The target is aldose 1-epimerase from Bacteroidales.

Target sequence: MDNVLIGYDSLAGYLEDSYYMGATIGRFANRIADASFTIDRKTFHLEANDGNNTNHGGFSGFHNKVWQWEELPDGIRFSLYSPDGEGGFPGNIRVITDYRFNEDNELSVRHYAETDCATYINMTNHAYFNLCGKGKKITEHRLHIPADRILDTTPAFIPTGKRMNVKNTPFDFTSLKPIGTDLYADHEQLLWNKGYNHCYILKDEISVEMLEAASLYEPVTGRNMTVMTDLPAVLLYTAGYYERPDTAVCLETQFYPDTPSHSDFPSCLVLPEKAYEHCTLFHFQVQKEE

Starting minibinder sequence: MSRKEDFLEDIYFFILEREGRRDRPHRLHASQFFHEFLDLVMDFMVNGGDDPEDRRELMRAIKEMIKEYQEEAEEMYDEDRRRRRRR

Backbone model:
């Protein structure tokens, strides 16, 4: 059986990776405009690793780290310390990422962090899925995202602050459809991104409720993946910038990109008195059609 | 003793580990682990899933995989540091 994740054959591949292949992303997933943000009138300057912007935590992001680990009864706990000023981010933080396989046959990913002063934290996992097998196009995978809006972006992939309704657009996955159906449509948001690379809005505010973020079904193998999360968004990325375009799909559960620049976005500001804690569940099954 | 001082001590141990000190903590690259962990879970779901013995075998395989990847990661980390120092 082929693995449903795209990955490297050895650690050397991950050390040389430029695609964030399966990476734990932090401190901040996706972009922060102008590589800066302000907390209480103090401006913090981050690493500009994507033009003038910060992407995925900058050059010092968590994807380049080797984590401390310990066994759990049903999985593994990774831990990391990120000192004040790393990547330009304020605060010393203690980070925990738990991978667990529970008694309900769910793979859970839990991100937890404590800080000693106010900072921004937005973590995700950048897994590249292919339910058909490595190297094959994902255009016949059928996708459902129960979200009727996405964030509008600039050509530099920065949110404008405007939310766009997906109805009657290539971005409508509110009913199950093949990813390839509209992937090559003549729409500027698809052309700029070389396919899908878009933030789907699950929640307009923070809550503890676990919601379905997406379902992905591959009809040849019958493989199905359902993603549940308490996070307010899921990024759909069809790997247009990968070395083999359209051979993987990412479903990155997170806070909205560029949240520090938008006061009306669900906040991911973390204070010393309340830890950051969020969970995503992956449920895999085989469902053969008659 | 302040919580900040506890954090700074933990960061100091992390820095010692990067310098190749003998008593460094256990290390594993999370992306490599997630890729192989999901492979084991997926095989379990396709080929088993209801028998308690199959679940115990899955958990044993995961623990063996962790041990193997820890050894590989530590060897690669040590070799990379030696190469940098030779420059």
């Amino acid at each position: 059986m082929d693995n449903v994740l795209i990955g490297y054959d050895s650690l050397a591949g991950y050390l040389e990776d430029s695609y964030y292949m399966g990476a734990t992303i932090g401190r901040f997933a996706n972009r922060i405009a102008d590589a800066s943000f302000t907390i209480d009138r103090k401006t913090f300057h981050l690493e500009a690793n994507d033009g003038n912007n910060t992407n995925h935590g900058g050059f010092s992001g968590f994807h380049n780290k080797v984590w401390q680990w310990e066994e759990l009864p049903d999985g593994i706990r990774f831990s990391l310390y990120s000192p004040d000023g790393e990547g330009g981010f304020p605060g010393n933080i203690r980070v925990i990422t738990d991978y667990r396989f529970n008694e309900d046959n769910e793979l859970s990913v839990r991100h937890y962090a404590e800080t000693d002063c106010a900072t921004y934290i937005n973590m995700t996992n950048h897994a590249y899925f292919n339910l058909c097998g490595k190297g094959k196009k994902i255009t016949e995978h059928r996708l459902h995202i129960p979200a009727d809006r996405i964030l509008d972006t600039t050509p530099a992939f920065i949110p404008t602050g405007k939310r766009m309704n997906v109805k009657n657009t290539p971005f409508d996955f509110t009913s199950l459809k093949p990813i390839g159906t509209d992937l090559y449509a003549d729409h500027e948001q698809l052309l700029w991104n070389k396919g899908y690379n878009h933030c789907y809005i699950l929640k307009d505010e923070i809550s503890v409720e676990m919601l379905e973020a997406a379902s992905l079904y591959e009809p040849v193998t019958g493989r199905n993946m359902t993603v549940m999360t308490d996070l307010p968004a899921v990024l759909l990325y069809t790997a247009g910038y990968y070395e083999r375009p359209d051979t993987a799909v990412c479903l990155e559960t997170q806070f909205y990109p560029d949240t520090p620049s938008h006061s009306d976005f669900p906040s991911c500001l973390v204070l010393p008195e309340k830890a950051y804690e969020h969970c995503t569940l992956f449920h895999f099954q085989v469902q053969k059609e008659e | 003793m302040s919580r900040k001082e506890d954090f700074l001590e933990d960061i100091y141990f992390f820095i010692l580990e990067r310098e190749g000190r003998r008593d460094r903590p256990h290390r594993l690259h999370a992306s490599q682990f997630f890729h192989e962990f999901l492979d084991l879970v997926m095989d379990f779901m396709v080929n088993g899933g209801d028998d308690p013995e199959d679940r115990r075998e899955l958990m044993r395989a995961i623990k063996e995989m962790i041990k193997e990847y820890q050894e590989e990661a530590e060897e690669m980390y040590d070799e990379d540091r030696r190469r940098r120092r030779r420059r």

Nothing here was measured: every structure and every effect on binding is a computed prediction.

## Step 1: L28->V and K67->R

The first changes were L28->V in the binder's strand and K67->R in helix 3. The starting design could not be placed reliably on the target, so neither old residue had assignable contacts.

The pair was predicted to improve binding and became the template, the design on which further changes were made. V28 formed a backbone-to-backbone hydrogen bond with target W67 and rested against W69 and F78, while R67 only grazed target W69. Valine's preference for strands may have helped the backbones pair, though neither change was tested alone.

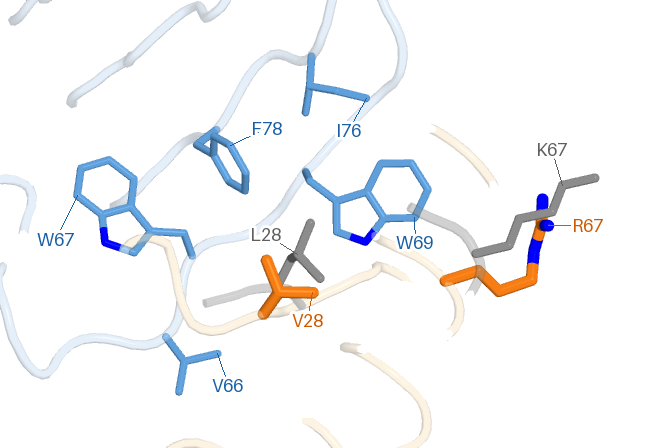
L28->V and K67->R near target W67, W69 and F78, with old side chains gray, new ones orange and target residues blue. In every panel, a dashed line is a polar contact in that particular model; the discussion ignores those that don't recur across predictions.

## Step 2: Q32->W

In helix 2, Q32->W replaced a glutamine that lay against target L11 and Y14.

Predicted binding was reduced, and the template stayed. The variant had no dependable placement, leaving no new contacts to inspect. Tryptophan may have been too bulky to sit beside this target helix.

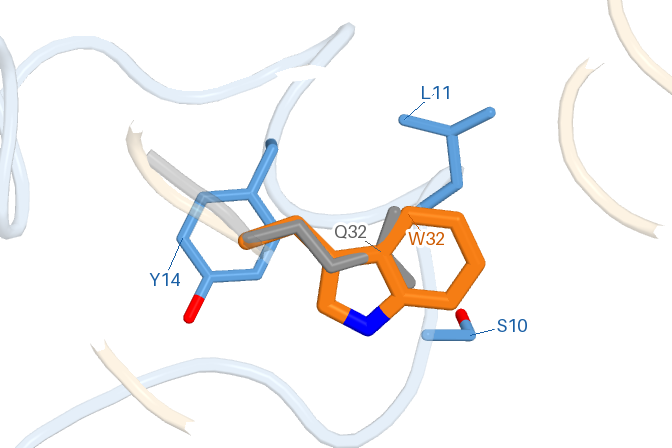
Q32->W beside target S10, L11 and Y14.

## Step 3: R3->E and F7->R

Helix 1 received R3->E and F7->R. R3 had touched target L15 and N64 and hydrogen-bonded to the D17 backbone; F7 had sat among target L11, L15 and V66.

This variant ranked worse and was dropped. Its position on the target became uncertain. A charge facing three hydrophobic side chains was a plausible cause, but this step could not separate the two changes.

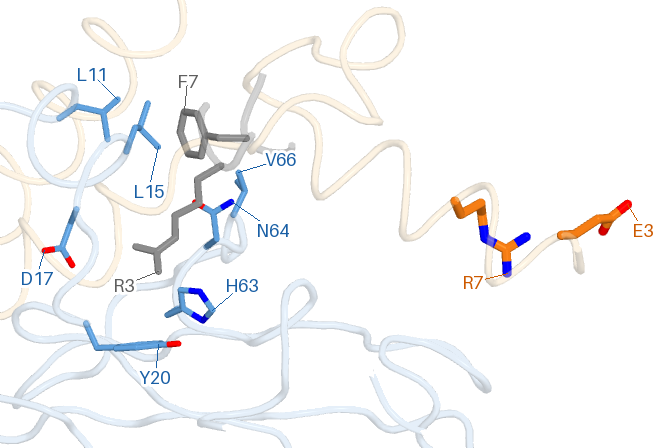
R3->E and F7->R, with the variant laid onto the earlier design's pose, near target L11, L15, D17, N64 and V66.

## Step 4: F34->Q and F44->Y

F34->Q and F44->Y made helix 2 more polar. F34 had contacted target L5, Y99, L107, N125 and A127, and F44 had leaned on target F101.

The result was expected to be a weaker binder and was not kept. No reliable binding mode emerged. Losing the well-surrounded ring at position 34 seemed the likelier cost, although the added hydroxyl at 44 could have contributed.

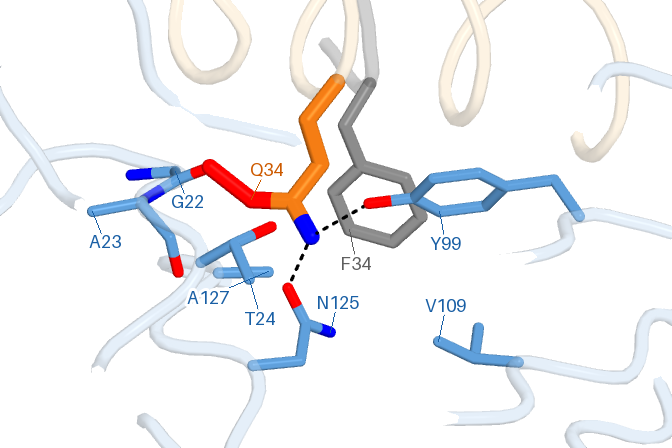
F34->Q among target Y99, N125 and A127.

## Step 5: M42->A

M42->A shortened a helix 2 side chain that had reached target V4, R223 and F284.

Predicted binding was improved, and this became the template. A42 still touched V4 and F284. Binder D39 gained a hydrogen bond to the target V4 backbone, and binder F37 and L38 reached target R100 and F129 respectively, while some other contacts lapsed. The smaller residue probably let the helix settle more comfortably.

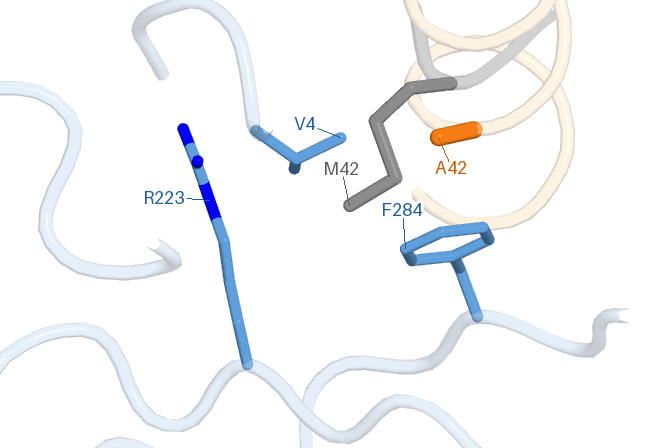
M42->A beside target V4, R223 and F284.

## Step 6: R3->E

R3->E was tried alone, replacing an arginine that hydrogen-bonded to the target D17 backbone and touched N64.

Predicted binding was essentially unchanged, so the template kept R3. E3 gave up the D17 bond but formed one with target N64, which may have been a roughly even trade.

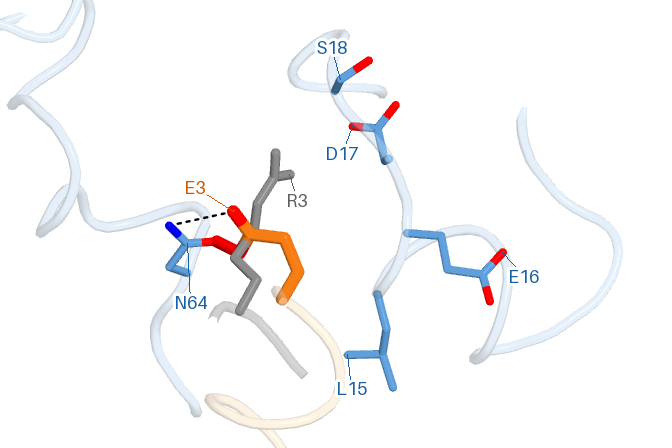
R3->E near target L15, D17 and N64.

## Step 7: R27->Y

In the binder's strand, R27->Y replaced an arginine resting on target V66.

The design ranked far better and took over as the template. Y27 also touched just V66, so its own contacts did not explain the size of the gain. Around it, binder I11 reached target V66, F14 reached target Q68, and H26 added a hydrogen bond to the target W69 backbone. The ring may have steadied the strand and helix 1 together.

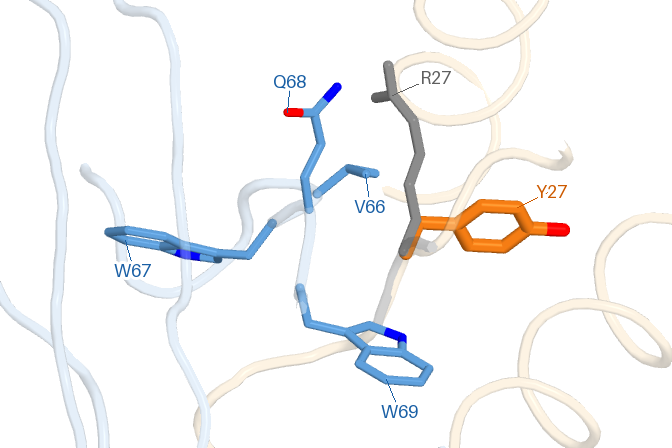
R27->Y along target V66, W67, Q68 and W69.

## Step 8: L38->E, A42->G, V46->A and E72->L

Helix 2 took L38->E, A42->G and V46->A, and helix 3 took E72->L. L38 had contacted target L5, L107 and F129; A42, target V4 and F284; and V46, target F284, Q285 and V286. E72 had touched target L11 and hydrogen-bonded to its backbone.

The set was predicted to impair binding severely and was discarded. The binder could no longer be positioned with confidence. Any of the changes could have mattered, since together they put a charge in a hydrophobic patch, trimmed packing surface, introduced a helix-weakening glycine and removed a hydrogen-bonding group.

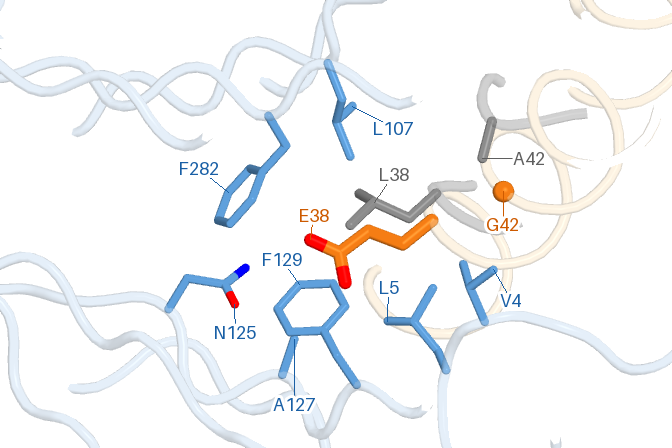
L38->E and A42->G near target V4, L5, L107 and F129.

## Step 9: F7->R and H26->K

F7->R in helix 1 was paired with H26->K in the strand. F7 had lain against target L15, N64, K65 and V66. H26 had touched target W69, pairing backbones with it and making a further bond to its main chain.

Predicted binding was greatly reduced, and neither change was kept. K26 preserved the backbone pairing, but R7 found no stable partner, and binder R3 and K4 lost contacts too. That pattern suggested that the start of helix 1 had lifted away.

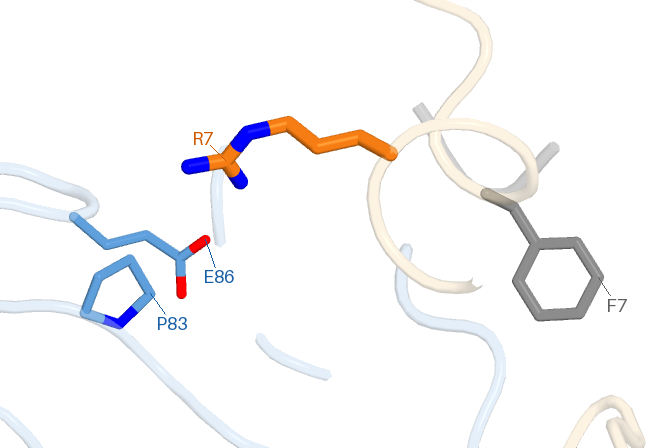
F7->R, with the old binder laid onto the new pose and target P83 and E86 drawn.

## Step 10: I66->H

I66->H altered a helix 3 residue nestled against target W69, I76 and F78.

It ranked far worse, so I66 stayed. H66 retained W69 and I76 but lost F78, as did binder A30. A flat, polar imidazole probably fitted this hydrophobic cluster less well than branched isoleucine.

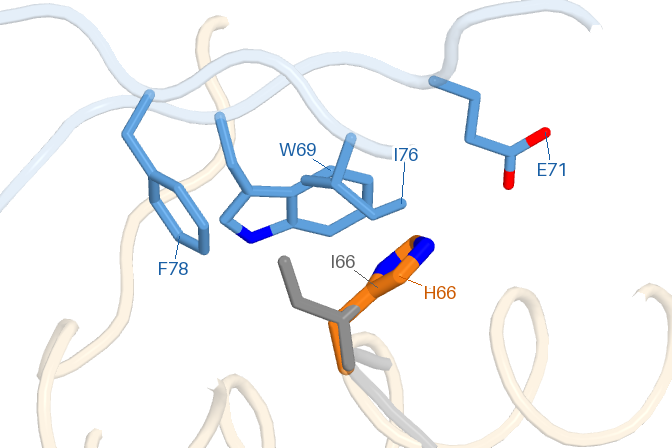
I66->H against target W69, I76 and F78.

## Step 11: Y27->Q, F37->I, M45->Q and L58->I

This step combined Y27->Q in the strand, F37->I and M45->Q in helix 2, and L58->I in helix 3. Y27 had touched target V66; F37, target Y99, R100 and L107; M45, target F101, L107, H283 and F284; and L58, target F101.

The combination was expected to be a much weaker binder and was set aside. I37 kept only L107, and Q45 exchanged F101 and L107 for hydrogen bonds to the target N105 and F284 backbones. Q27 spread onto target W67 and Q68, while I58 held F101. The new polar contacts apparently could not repay the lost hydrophobic packing, though no single change could be blamed.

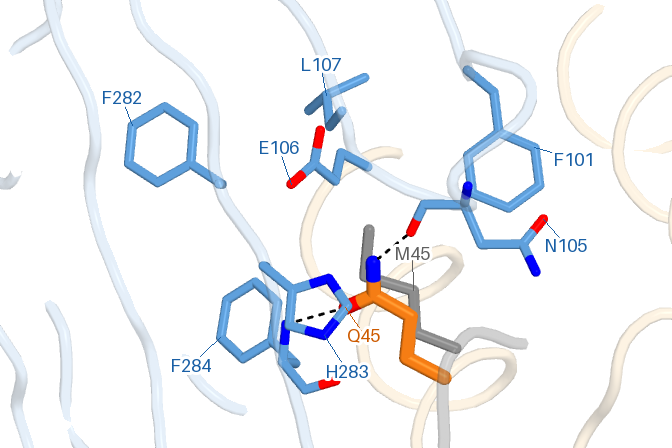
M45->Q among target F101, N105, L107, H283 and F284.

## Step 12: F7->R

F7->R was now made alone, removing the ring that lay on target L15, N64, K65 and V66.

By itself it was predicted to impair binding greatly, and F7 stayed. R7 touched target L15 and hydrogen-bonded to its backbone and to N64, but binder R3 lost contacts with target D17 and N64. As steps 3 and 9 had suggested, helix 1 seemed to need a hydrophobic anchor here.

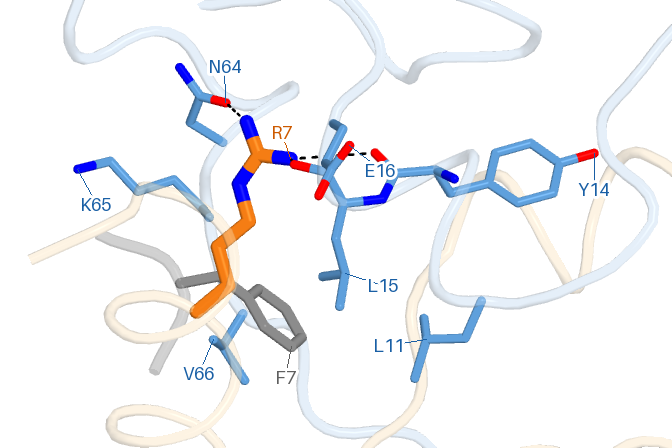
F7->R near target L15, N64, K65 and V66.

## Step 13: A30->V and L38->F

A30->V and L38->F enlarged two helix 2 residues. A30 had touched target W67 and F78, and L38 had touched target L5, L107 and F129.

The variant ranked about the same and was not adopted. V30 added target Y99, and F38 added target V4, F282 and F284. Both sites seemed to tolerate larger hydrophobic groups, but touching more residues brought no predicted benefit.

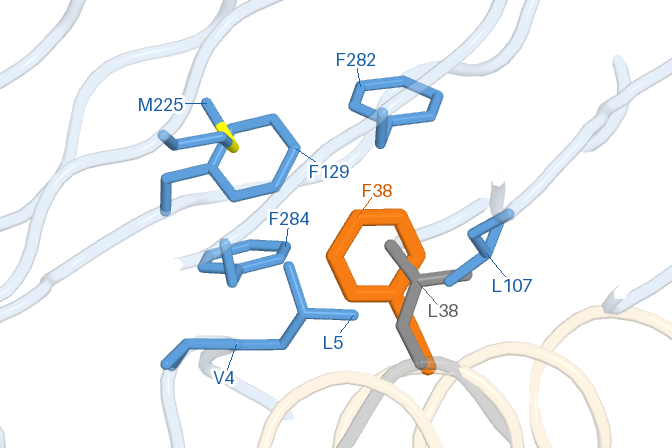
L38->F among target V4, L5, L107, F129, F282 and F284.

## Step 14: R3->E

R3->E was repeated on the template carrying Y27. Here R3 formed a salt bridge with target D17, alongside backbone-mediated hydrogen bonds with D17 and N64.

This time predicted binding was reduced, and R3 remained. E3 touched target L15 and hydrogen-bonded to N64, but lost D17. The template in step 6 had no such salt bridge to lose, which may explain why the same change was neutral there.

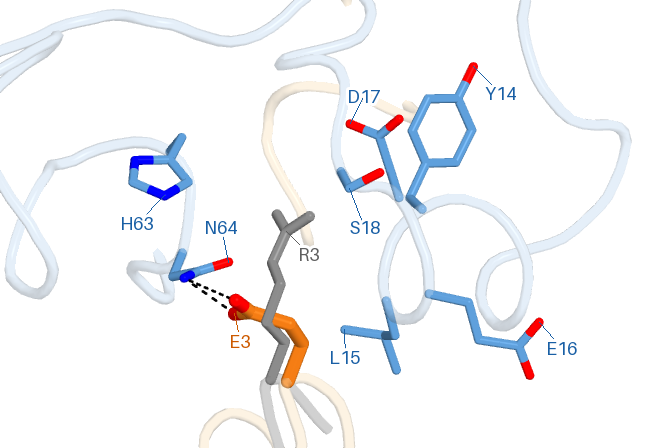
R3->E beside target L15, D17 and N64.

## Step 15: D10->L

D10->L put a hydrophobic residue in helix 1 where aspartate had touched target V66.

The design ranked worse and was dropped. L10 touched the same valine, and binder H26 lost a hydrogen bond to the target W69 backbone. The local contacts offered no clear explanation.

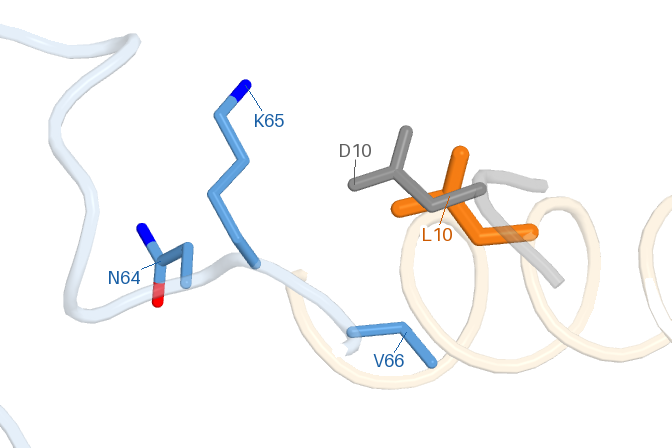
D10->L near target N64, K65 and V66.

## Step 16: H26->K, A30->L, F33->Y and D39->E

H26->K in the strand came with A30->L, F33->Y and D39->E in helix 2. H26 had paired with target W69, A30 had touched target W67 and F78, and F33 had contacted target I76, F78 and Y99. D39 had hydrogen-bonded to target N3 and the V4 backbone.

Together they were predicted to improve binding, and all four entered the template. E39 hydrogen-bonded to the backbones of target N3, V4 and L5, despite lying near the like-charged D2. L30 additionally reached target T24 and Y99, Y33 kept the same partners, and K26 kept the backbone pairing. Binder D10, R18 and Y27 also gained hydrogen bonds to target V66, Q68 and W69 respectively. Longer reach at 30 and 39 was a plausible reason, but no change was isolated.

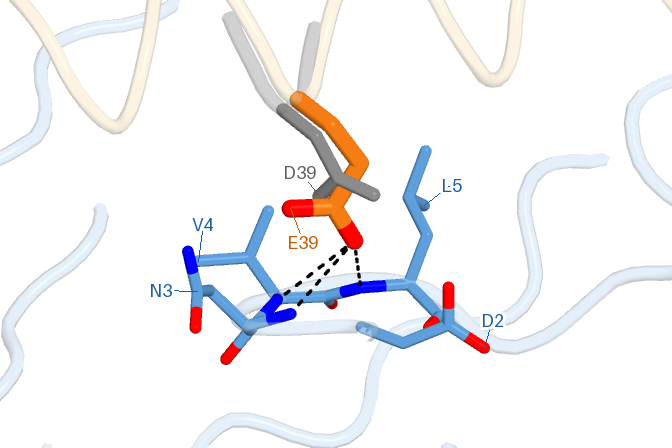
D39->E alongside target D2, N3, V4 and L5.

## Step 17: Q32->G, H35->Y, M59->K and R67->Y

Helix 2 received Q32->G and H35->Y, and helix 3 received M59->K and R67->Y. Q32 had touched target L11 and Y14, while H35 had hydrogen-bonded to target D2 and touched L5 and I6. M59 had contacted target D74 and F101, and R67 had lain on target W69 with a salt bridge to E71.

Predicted binding was sharply reduced, leaving the template as it was. G32 only brushed Y14, K59 traded its packing for a bond to the target P73 backbone, and Y67 lost the salt bridge. Y35 gained target N3 and G7 but lost D2. These losses probably added up, in unknown shares.

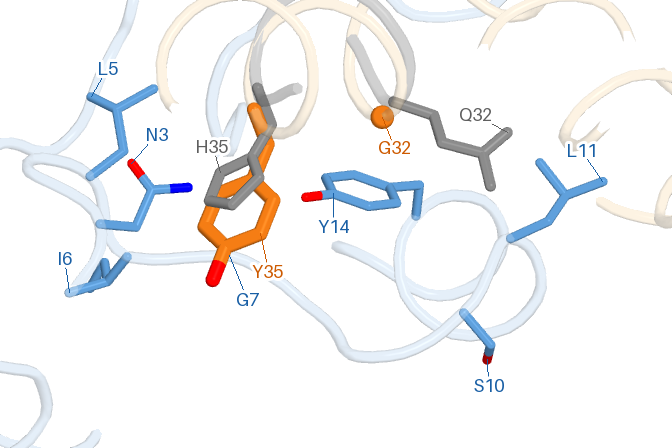
H35->Y and Q32->G near target N3, L5, I6, L11 and Y14.

## The resulting design

The best design came from step 16. It carried H26->K, R27->Y, L28->V, A30->L, F33->Y, D39->E, M42->A and K67->R, ranked far better than the start, and had a confidently predicted interface.

Final sequence: MSRKEDFLEDIYFFILEREGRRDRPKYVHLSQYFHEFLELVADFMVNGGDDPEDRRELMRAIKEMIREYQEEAEEMYDEDRRRRRRR

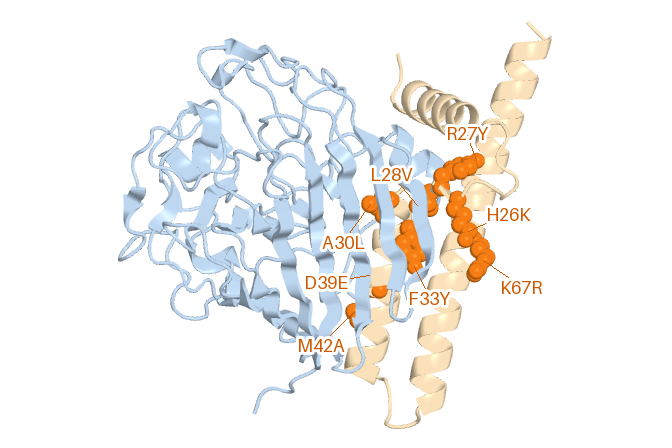
The whole final complex, with the target pale blue, the binder pale orange and side chains that differ from the start as orange spheres.

## What this target wants

The predictions favored a short binder strand paired with the backbone of target W67 and W69, carrying valine at 28 and tyrosine at 27. That tyrosine gave the largest gain from a single change.

They also favored hydrophobic anchors around the strand, most clearly binder F7 against target L15 and V66, and binder I66 against target W69, I76 and F78. In helix 2, F34, F37, L38, M45 and V46 covered a surface including target Y99, F101, L107 and F284, although their support came only from combined changes. Position 42 did better with alanine than methionine, while 30 had room for leucine.

Among polar residues, the preferred design placed R3 near target D17, E39 along the backbone of target N3 to L5, and R67 beside target E71. The predictions argued against charged or polar replacements for the anchors, even those making new hydrogen bonds, and against tryptophan at 32 or leucine at 10. Both sets that put glycine in helix 2 also ranked far worse, so it is best treated with caution there.